# Side chains at the interface of a nanobody and ribonuclease VapC

The target, ribonuclease VapC: MPWLLDTNVLSELRRPRPDPRVIAFVSSCPLDELYVSTVVFAEIRFGIALVQDAALRADLNAWLENTIRPMFTGRVLDMTEDVMLRWRLLIEEGRKVGRTYSQPDLMIAATAHEHNLTLVTRNVRDFAELGLTLLNPWQ

The starting nanobody (both chains are numbered sequentially): QLQLVESGGGLVQAGGSMRLSCAASGTISRAAVGWHRQAPGKQRELVAKIGRSRIYYDDSVKGRFTISRDNTKNTVYLQMNSLKVEDTAVYYCAAYVLSRGLTAYWGQGTQVTVSS

Co-folded model of the target and the binder:
């Protein structure tokens, strides 16, 4: 089954001592079934830009450019017109049920919906009631 | 931990061919392996990548370069045909491994120089 990785999964795997359950999940998957969104890449780049320590910022940029990007080449999903329509519809569905979702979360959710992917995230509550299949690898 | 050693580079005339090898110190049958190149003054770029079931080529090399893998020798090859001066670069192999999170191992590189 193909998987869409949320930002918090990638961030966990960069840590010096990642949660073994997250490592176990990722290492059990064929790399060809792991996808990331351009929204996730943008969030990672934004977070790196905020890092004040120049050496750490350089290390994080090297990780992104020399490990993550080449690893996921061919499996980075863009905000296409169809994904953006799905995103807009999810905004309306959230309004109807009175839920406030962050815009990056809705963009990631729309990507998962449009491509029929299971969204892998620590924050399953943040995606509740969006009609997604969710997996929390910390469990 | 995993060591990668590139070989096969050198000087070749435009239109010629060359094969690069990337020998790994351990099993890479479950890894994705990529060839990257870096020309003087440019950023390193992915040229080709071979996974378990998928192969990727950059548009600039499609139809001219072929990546292949021999798992019994823990070696990945890059066959480069119809070489152009623009292909001049240091070529690096990298192995992408999921068993310790998202990890890449890099070789030291081999120089390819294409003369007109």
């Amino acid at each position: 089954m193909p998987w869409l990785l949320d930002t918090n999964v990638l961030s966990e795997l960069r840590r010096p001592r990642p949660d073994p359950r997250v490592i176990a999940f990722v290492s059990s998957c064929p790399l060809d079934e792991l996808y990331v969104s351009t929204v996730v890449f943008a969030e990672i780049r934004f977070g790196i830009a905020l890092v004040q320590d120049a050496a750490l910022r350089a290390d994080l940029n090297a990780w992104l450019e020399n490990t993550i990007r080449p690893m996921f080449t061919g499996r980075v999903l863009d905000m296409t017109e169809d994904v953006m329509l799905r995103w807009r519809l999810l905004i309306e569905e959230g309004r109807k049920v009175g839920r406030t979702y962050s815009q990056p979360d809705l963009m990631i959710a729309a990507t998962a919906h449009e491509h029929n992917l299971t969204l892998v995230t620590r924050n399953v509550r943040d995606f509740a009631e969006l009609g997604l299949t969710l997996l929390n690898p910390w469990q | 931990q995993l060591q990668l050693v590139e070989s096969g580079g050198g000087l070749v005339q435009a239109g010629g061919s060359m094969r690069l090898s990337c020998a790994a110190s351990g099993t890479i049958s479950r890894a994705a392996v990529g060839w990257h190149r870096q020309a003087p003054g440019k950023q390193r770029e992915l040229v080709a990548k071979i996974g378990r079931s998928r192969i990727y080529y950059d548009d600039s090399v499609k139809g001219r370069f072929t990546i292949s893998r021999d798992n019994t020798k823990n070696t990945v090859y890059l066959q480069m045909n119809s070489l152009k001066v623009e292909d001049t670069a240091v070529y690096y192999c990298a192995a992408y491994v999921l068993s310790r999170g998202l990890t890449a191992y890099w070789g030291q590189g081999t120089q390819v120089t294409v003369s007109s």

Every structure here was modelled and every binding outcome predicted from it, with nothing measured.

## CDR3 and the target surface around M71

The first variant put Y96V into CDR3 of the starting design, the initial baseline, and gave a large predicted loss. Y96 had rested against the target's P70 and M71, whereas the valine variant could not be placed on the target with confidence. Valine is hydrophobic but short, so it probably could not cover the surface that the aromatic ring had reached.

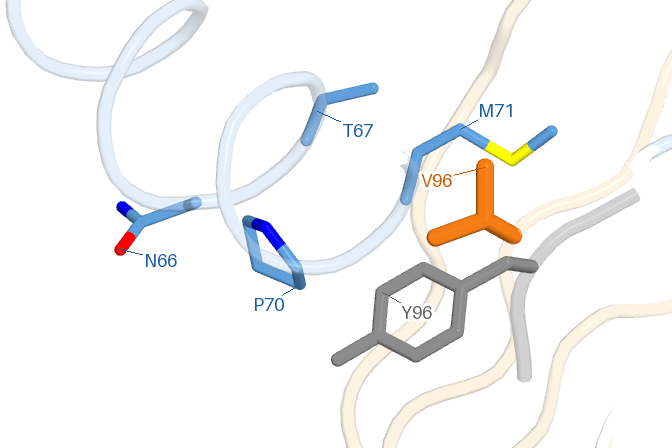
Y96V is shown with the old side chain in gray, the new one in orange, and target residues N66, T67, P70 and M71 in blue. In every panel, a dashed line is a polar contact in that particular model; the text counts only contacts that most of the models share.

L102W, also in CDR3, was predicted to bind far worse. The leucine had nestled among the target's L13, I68 and M71, a hydrophobic patch formed by helical residues. With tryptophan, the model gave no reliable arrangement to inspect. The bulky indole may have been too large for the space, although no specific clash could be identified.

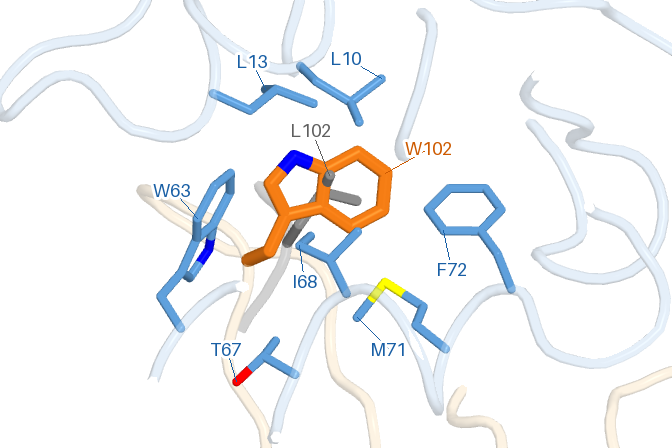
L102W is shown among target residues L10, L13, W63, I68, M71 and F72.

## Beside the target's D32 and T67

In CDR2, R52N left predicted binding about the same, and the baseline stood. The arginine had only grazed D32, in a target loop. The asparagine hydrogen-bonded to D32 through its backbone, and the backbone of the binder's L98 gained a bond to the target's S27. Extra hydrogen bonds in a model need not improve a design, since polar groups must give up water to make them.

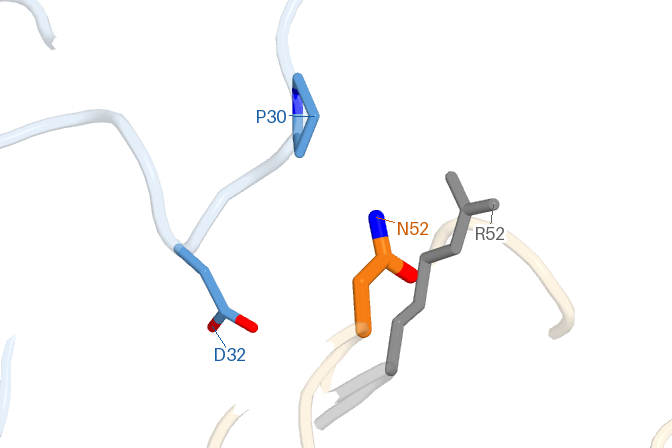
R52N is shown beside target residues P30 and D32.

A104G, in CDR3, brought a predicted loss. Alanine's methyl group had packed against the target's T67, which glycine hardly reached. Elsewhere, the binder's L98 and L102 added contacts with the target's S27 and L10, while its R54 came near the like-charged target residue R75. Lost packing and a more flexible backbone were plausible causes, perhaps along with that repulsion.

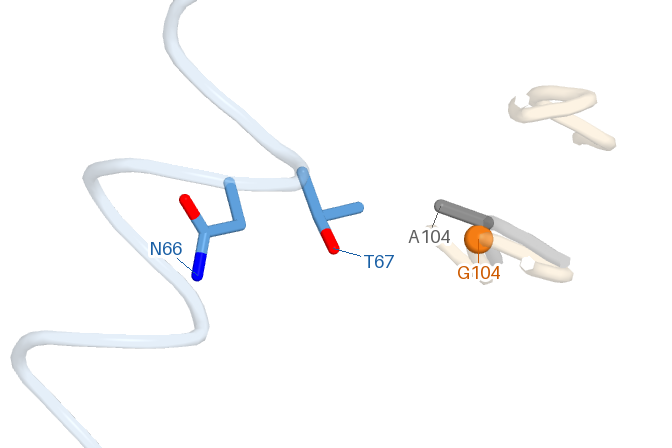
A104G is shown next to target residues N66 and T67.

R52E, in CDR2, was predicted to bind better and became the baseline. In place of arginine's faint contact, glutamate made a backbone hydrogen bond to the target's D32. Asparagine had made the same kind of bond and also removed the positive charge, without benefit, so the contacts did not explain this gain. A longer-range effect of the negative charge was possible, but D32 is itself acidic and offered no obvious attraction.

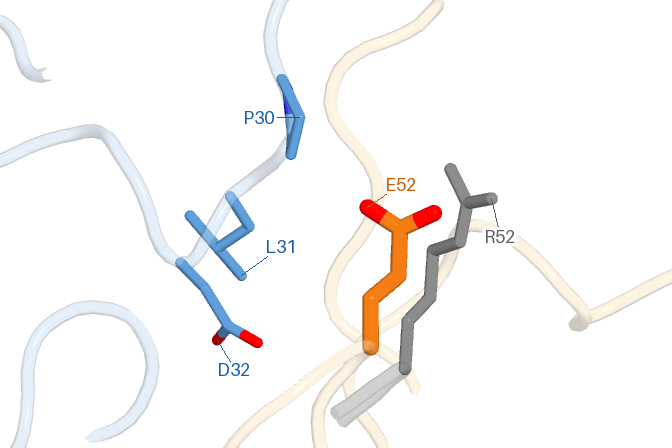
R52E is shown alongside target residues P30, L31 and D32.

Adding A104S in CDR3 gave a predicted gain, and the new baseline carried both E52 and S104. Serine preserved alanine's packing against the target's T67 and added a hydrogen bond to it. Threonine offers both a methyl group and a hydroxyl, so a small polar partner probably suited it well. Glycine, by comparison, had offered no side chain to either group.

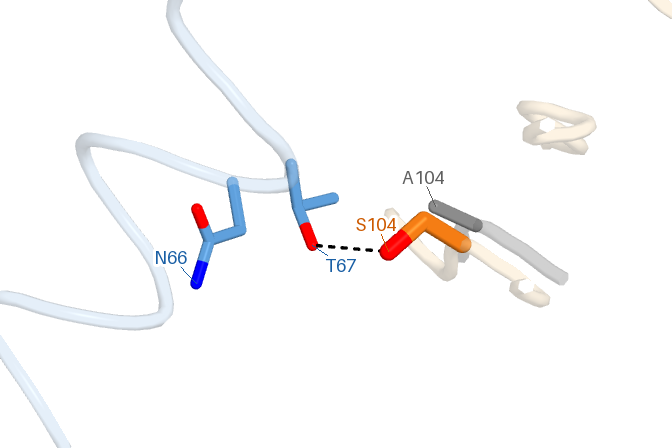
A104S is shown with target residues N66 and T67.

## The hydrophobic patch and the neighbouring backbone

The CDR3 mutation L102F made no appreciable difference to predicted binding and was not kept. In this baseline, leucine touched the target's L10, L13, I68 and M71. Phenylalanine retained those partners and also reached L5 and F72. The patch evidently had room for a ring smaller than tryptophan's, but leucine may already have supplied most of the useful hydrophobic burial.

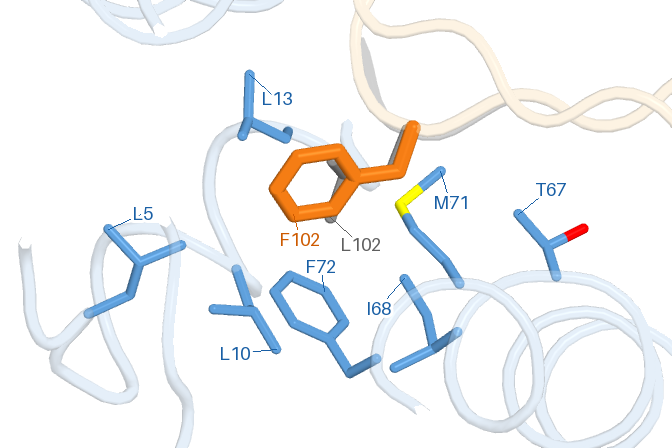
L102F is shown among target residues L5, L10, L13, I68, M71 and F72.

K49S, in CDR2, produced a large predicted loss. Lysine had hydrogen-bonded to the target's backbone at P70, M71 and T73, despite lying near the positive R75. Serine held no stable contact, and new packing between the binder's E52 and the target's P30 did not compensate. Backbone carbonyls at a helix end are good partners for lysine's ammonium group, and serine was probably too short to reach them.

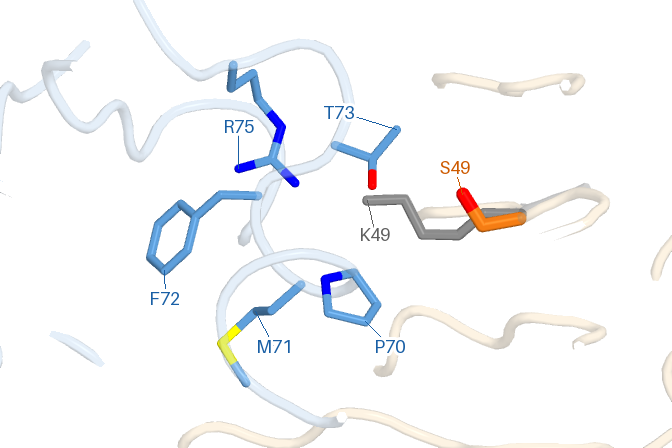
K49S is shown facing target residues P70, M71, F72, T73 and R75.

## Around the target's L31 and D32

The CDR2 variant R54W was predicted to bind worse. Arginine had lain against the target's D32 and bonded to it through the binder's backbone. Tryptophan instead settled against the target's T73 and G74, while the binder's L98 picked up a contact with the target's L34. The new packing apparently did not make up for leaving D32.

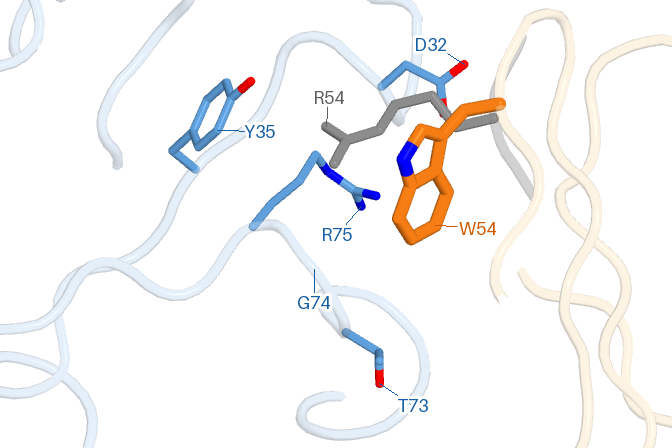
R54W is shown with target residues D32, Y35, T73, G74 and R75.

In CDR1, A32I yielded a predicted gain and joined E52 and S104 in the baseline. Alanine had scarcely reached the target's L31, but isoleucine packed against L31, D32 and M71, probably filling an underused space.

Other contacts shifted too. The binder's K49, E52 and S53 gained interactions with the target's T73, P30 and E33, respectively, while its L98 lost a backbone bond to S27 and its packing with L31 and M71. The benefit may therefore have come partly from this wider adjustment.

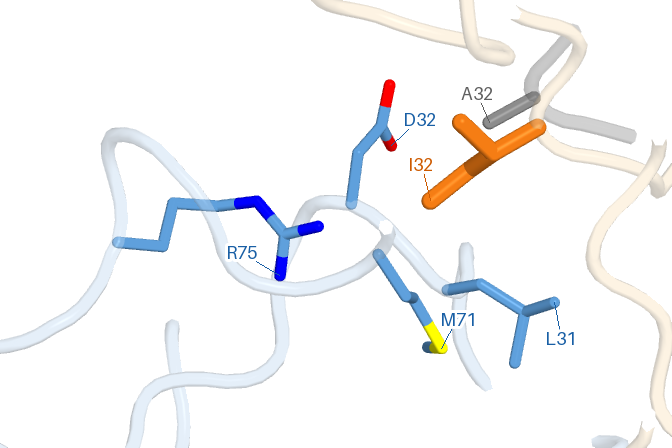
A32I in the binder is shown beside target residues L31, D32, M71 and R75.

## CDR3 and CDR1 along the target's helices and loops

Y96E, in CDR3, was predicted to bind far worse. Tyrosine had spanned the target's T67, P70 and M71, of which glutamate kept only M71. The binder's R44 also lost its hydrogen bond to the target's N66, and its L102 lost contacts with W63 and I68. Together with the valine result, this suggested that the site needed a broad ring, which neither a small hydrophobic group nor a flexible acid could replace.

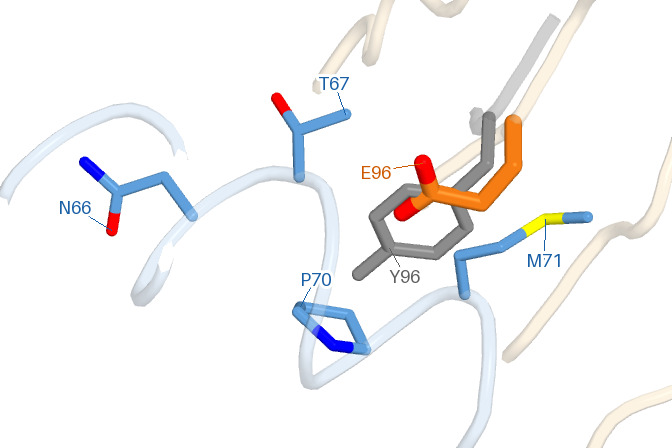
Y96E is shown against target residues N66, T67, P70 and M71.

A predicted loss followed from R30W in CDR1. Arginine had donated hydrogen bonds to the target's backbone at S27 and C29, whereas tryptophan merely brushed L31. As with the binder's K49, a long side chain tipped with hydrogen-bond donors seemed well matched to exposed backbone carbonyls, and bulk was no substitute.

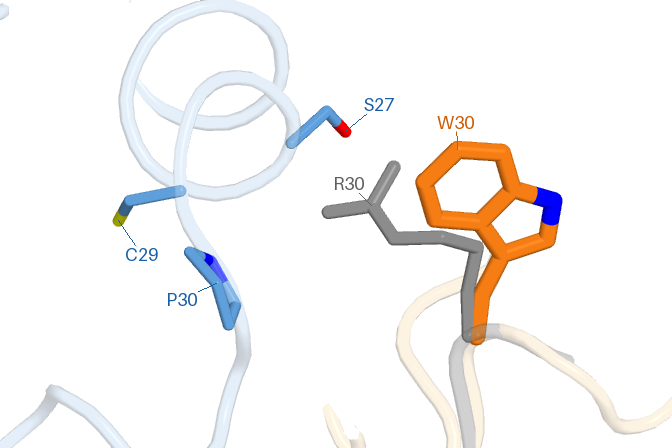
R30W is shown near target residues S27, C29 and P30.

With R100G in CDR3, predicted binding was essentially unchanged, so arginine stayed. It had only skimmed the target's R15, P16, P18 and I23, and glycine remained in faint contact with P18 and I23. Removing the whole side chain with so little effect suggested that this position contributed little, despite its place in a binding loop.

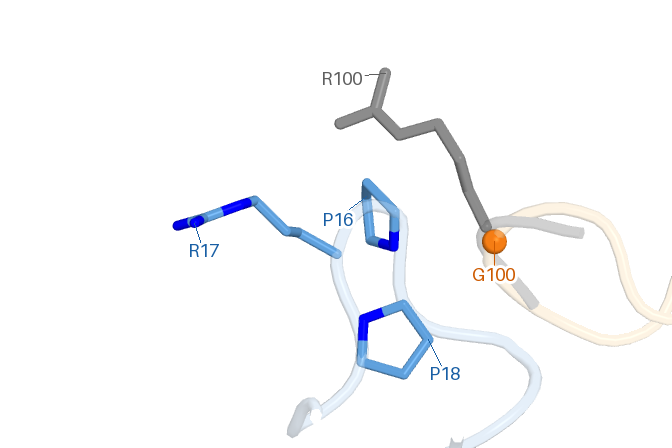
R100G is shown beside target residues P16, R17 and P18.

The nearby mutation L102N resulted in a predicted loss. Leucine had packed with the target's L13, I68 and M71 while its backbone bonded to L13 and W63. Asparagine only leaned against W63. The binder's S53, Y96 and L98 also lost contacts, although L98 regained the target's M71. Asparagine is close to leucine in size, so the likely problem was a polar amide facing a hydrophobic patch.

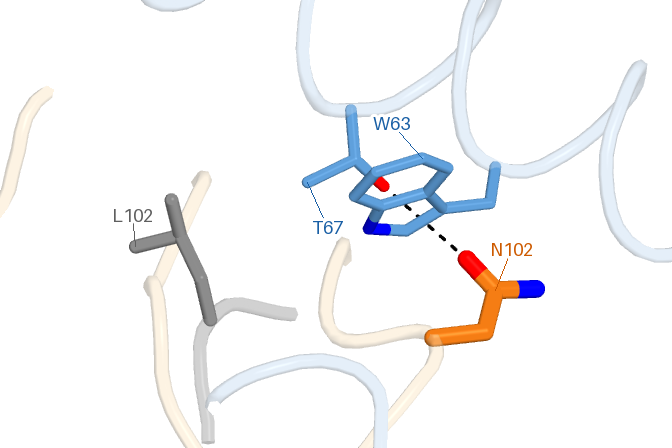
L102N is shown near target residues W63 and T67, with the old binder laid onto the new pose.

## Polar contacts at the target's E33 and N66

R54N, in CDR2, was predicted to bind about as well as the baseline and was not carried forward. Asparagine preserved arginine's packing and hydrogen bonds with the target's D32. It gave up a salt bridge to E33 and a hydrogen bond to Y35, but also escaped the like charge of R75, and the binder's S53 gained packing with E33. These effects may have cancelled. Set beside the tryptophan variant, this pointed to D32 as the partner that mattered most here.

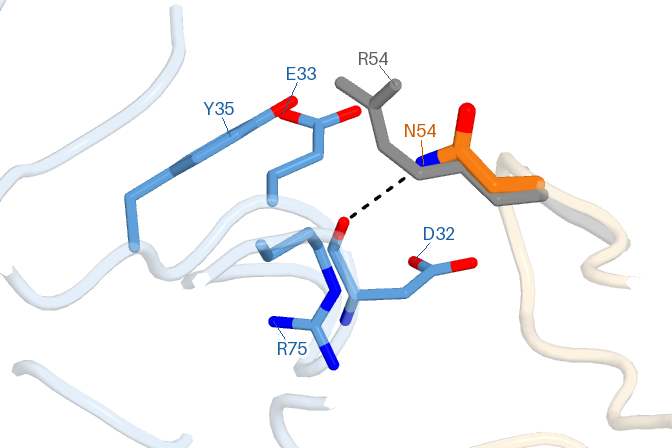
R54N is shown with target residues D32, E33, Y35 and R75.

S104F, in CDR3, led to a large predicted loss. Serine had hydrogen-bonded to the target's T67 and to the backbone of N66, and phenylalanine kept only the packing with T67. The binder's R44 lost its bond to N66, and the backbone of its L102 lost bonds to L13 and W63. The ring probably crowded a tight site and displaced neighbouring parts of the binder.

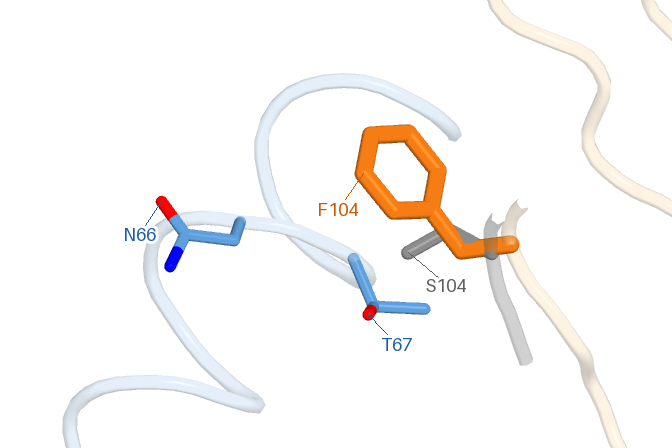
S104F is shown next to target residues N66 and T67.

## The whole interface

The best design combined A32I, R52E and A104S, and was predicted to bind far better than the start, with a confidently modelled interface.

Its sequence: QLQLVESGGGLVQAGGSMRLSCAASGTISRAIVGWHRQAPGKQRELVAKIGESRIYYDDSVKGRFTISRDNTKNTVYLQMNSLKVEDTAVYYCAAYVLSRGLTSYWGQGTQVTVSS

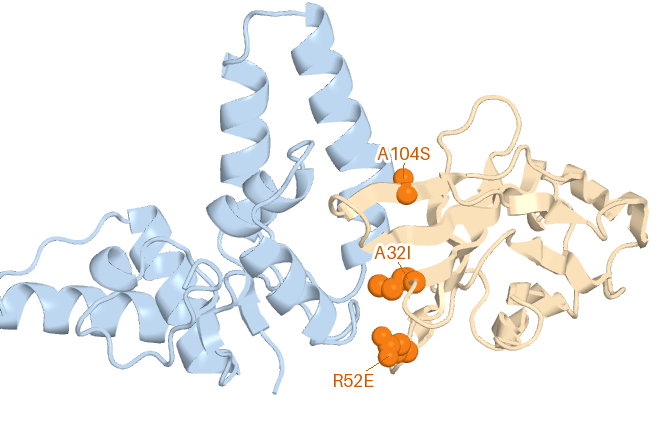
The final complex is shown with the target in pale blue, the binder in pale orange, and the side chains changed by A32I, R52E and A104S as orange spheres.

Against VapC, the predictions favored hydrophobic cover around the target's M71: an aromatic ring at binder position 96, isoleucine at 32, and leucine or phenylalanine at 102. They also favored long hydrogen-bond donors, the binder's K49 and R30, reaching the target's backbone, and a small hydroxyl-bearing side chain at 104 beside the target's T67. In CDR2 they preferred glutamate at 52, for unclear reasons, and accepted either arginine or asparagine at 54, both of which held the target's D32. Binder position 100 appeared to need no side chain.

The changes to avoid in the binder, according to the predictions, were shrinking or charging Y96, shortening K49, making position 102 polar or oversized, putting glycine or a bulky ring at 104, and trading the hydrogen bonds of R30 or R54 for the bulk of tryptophan.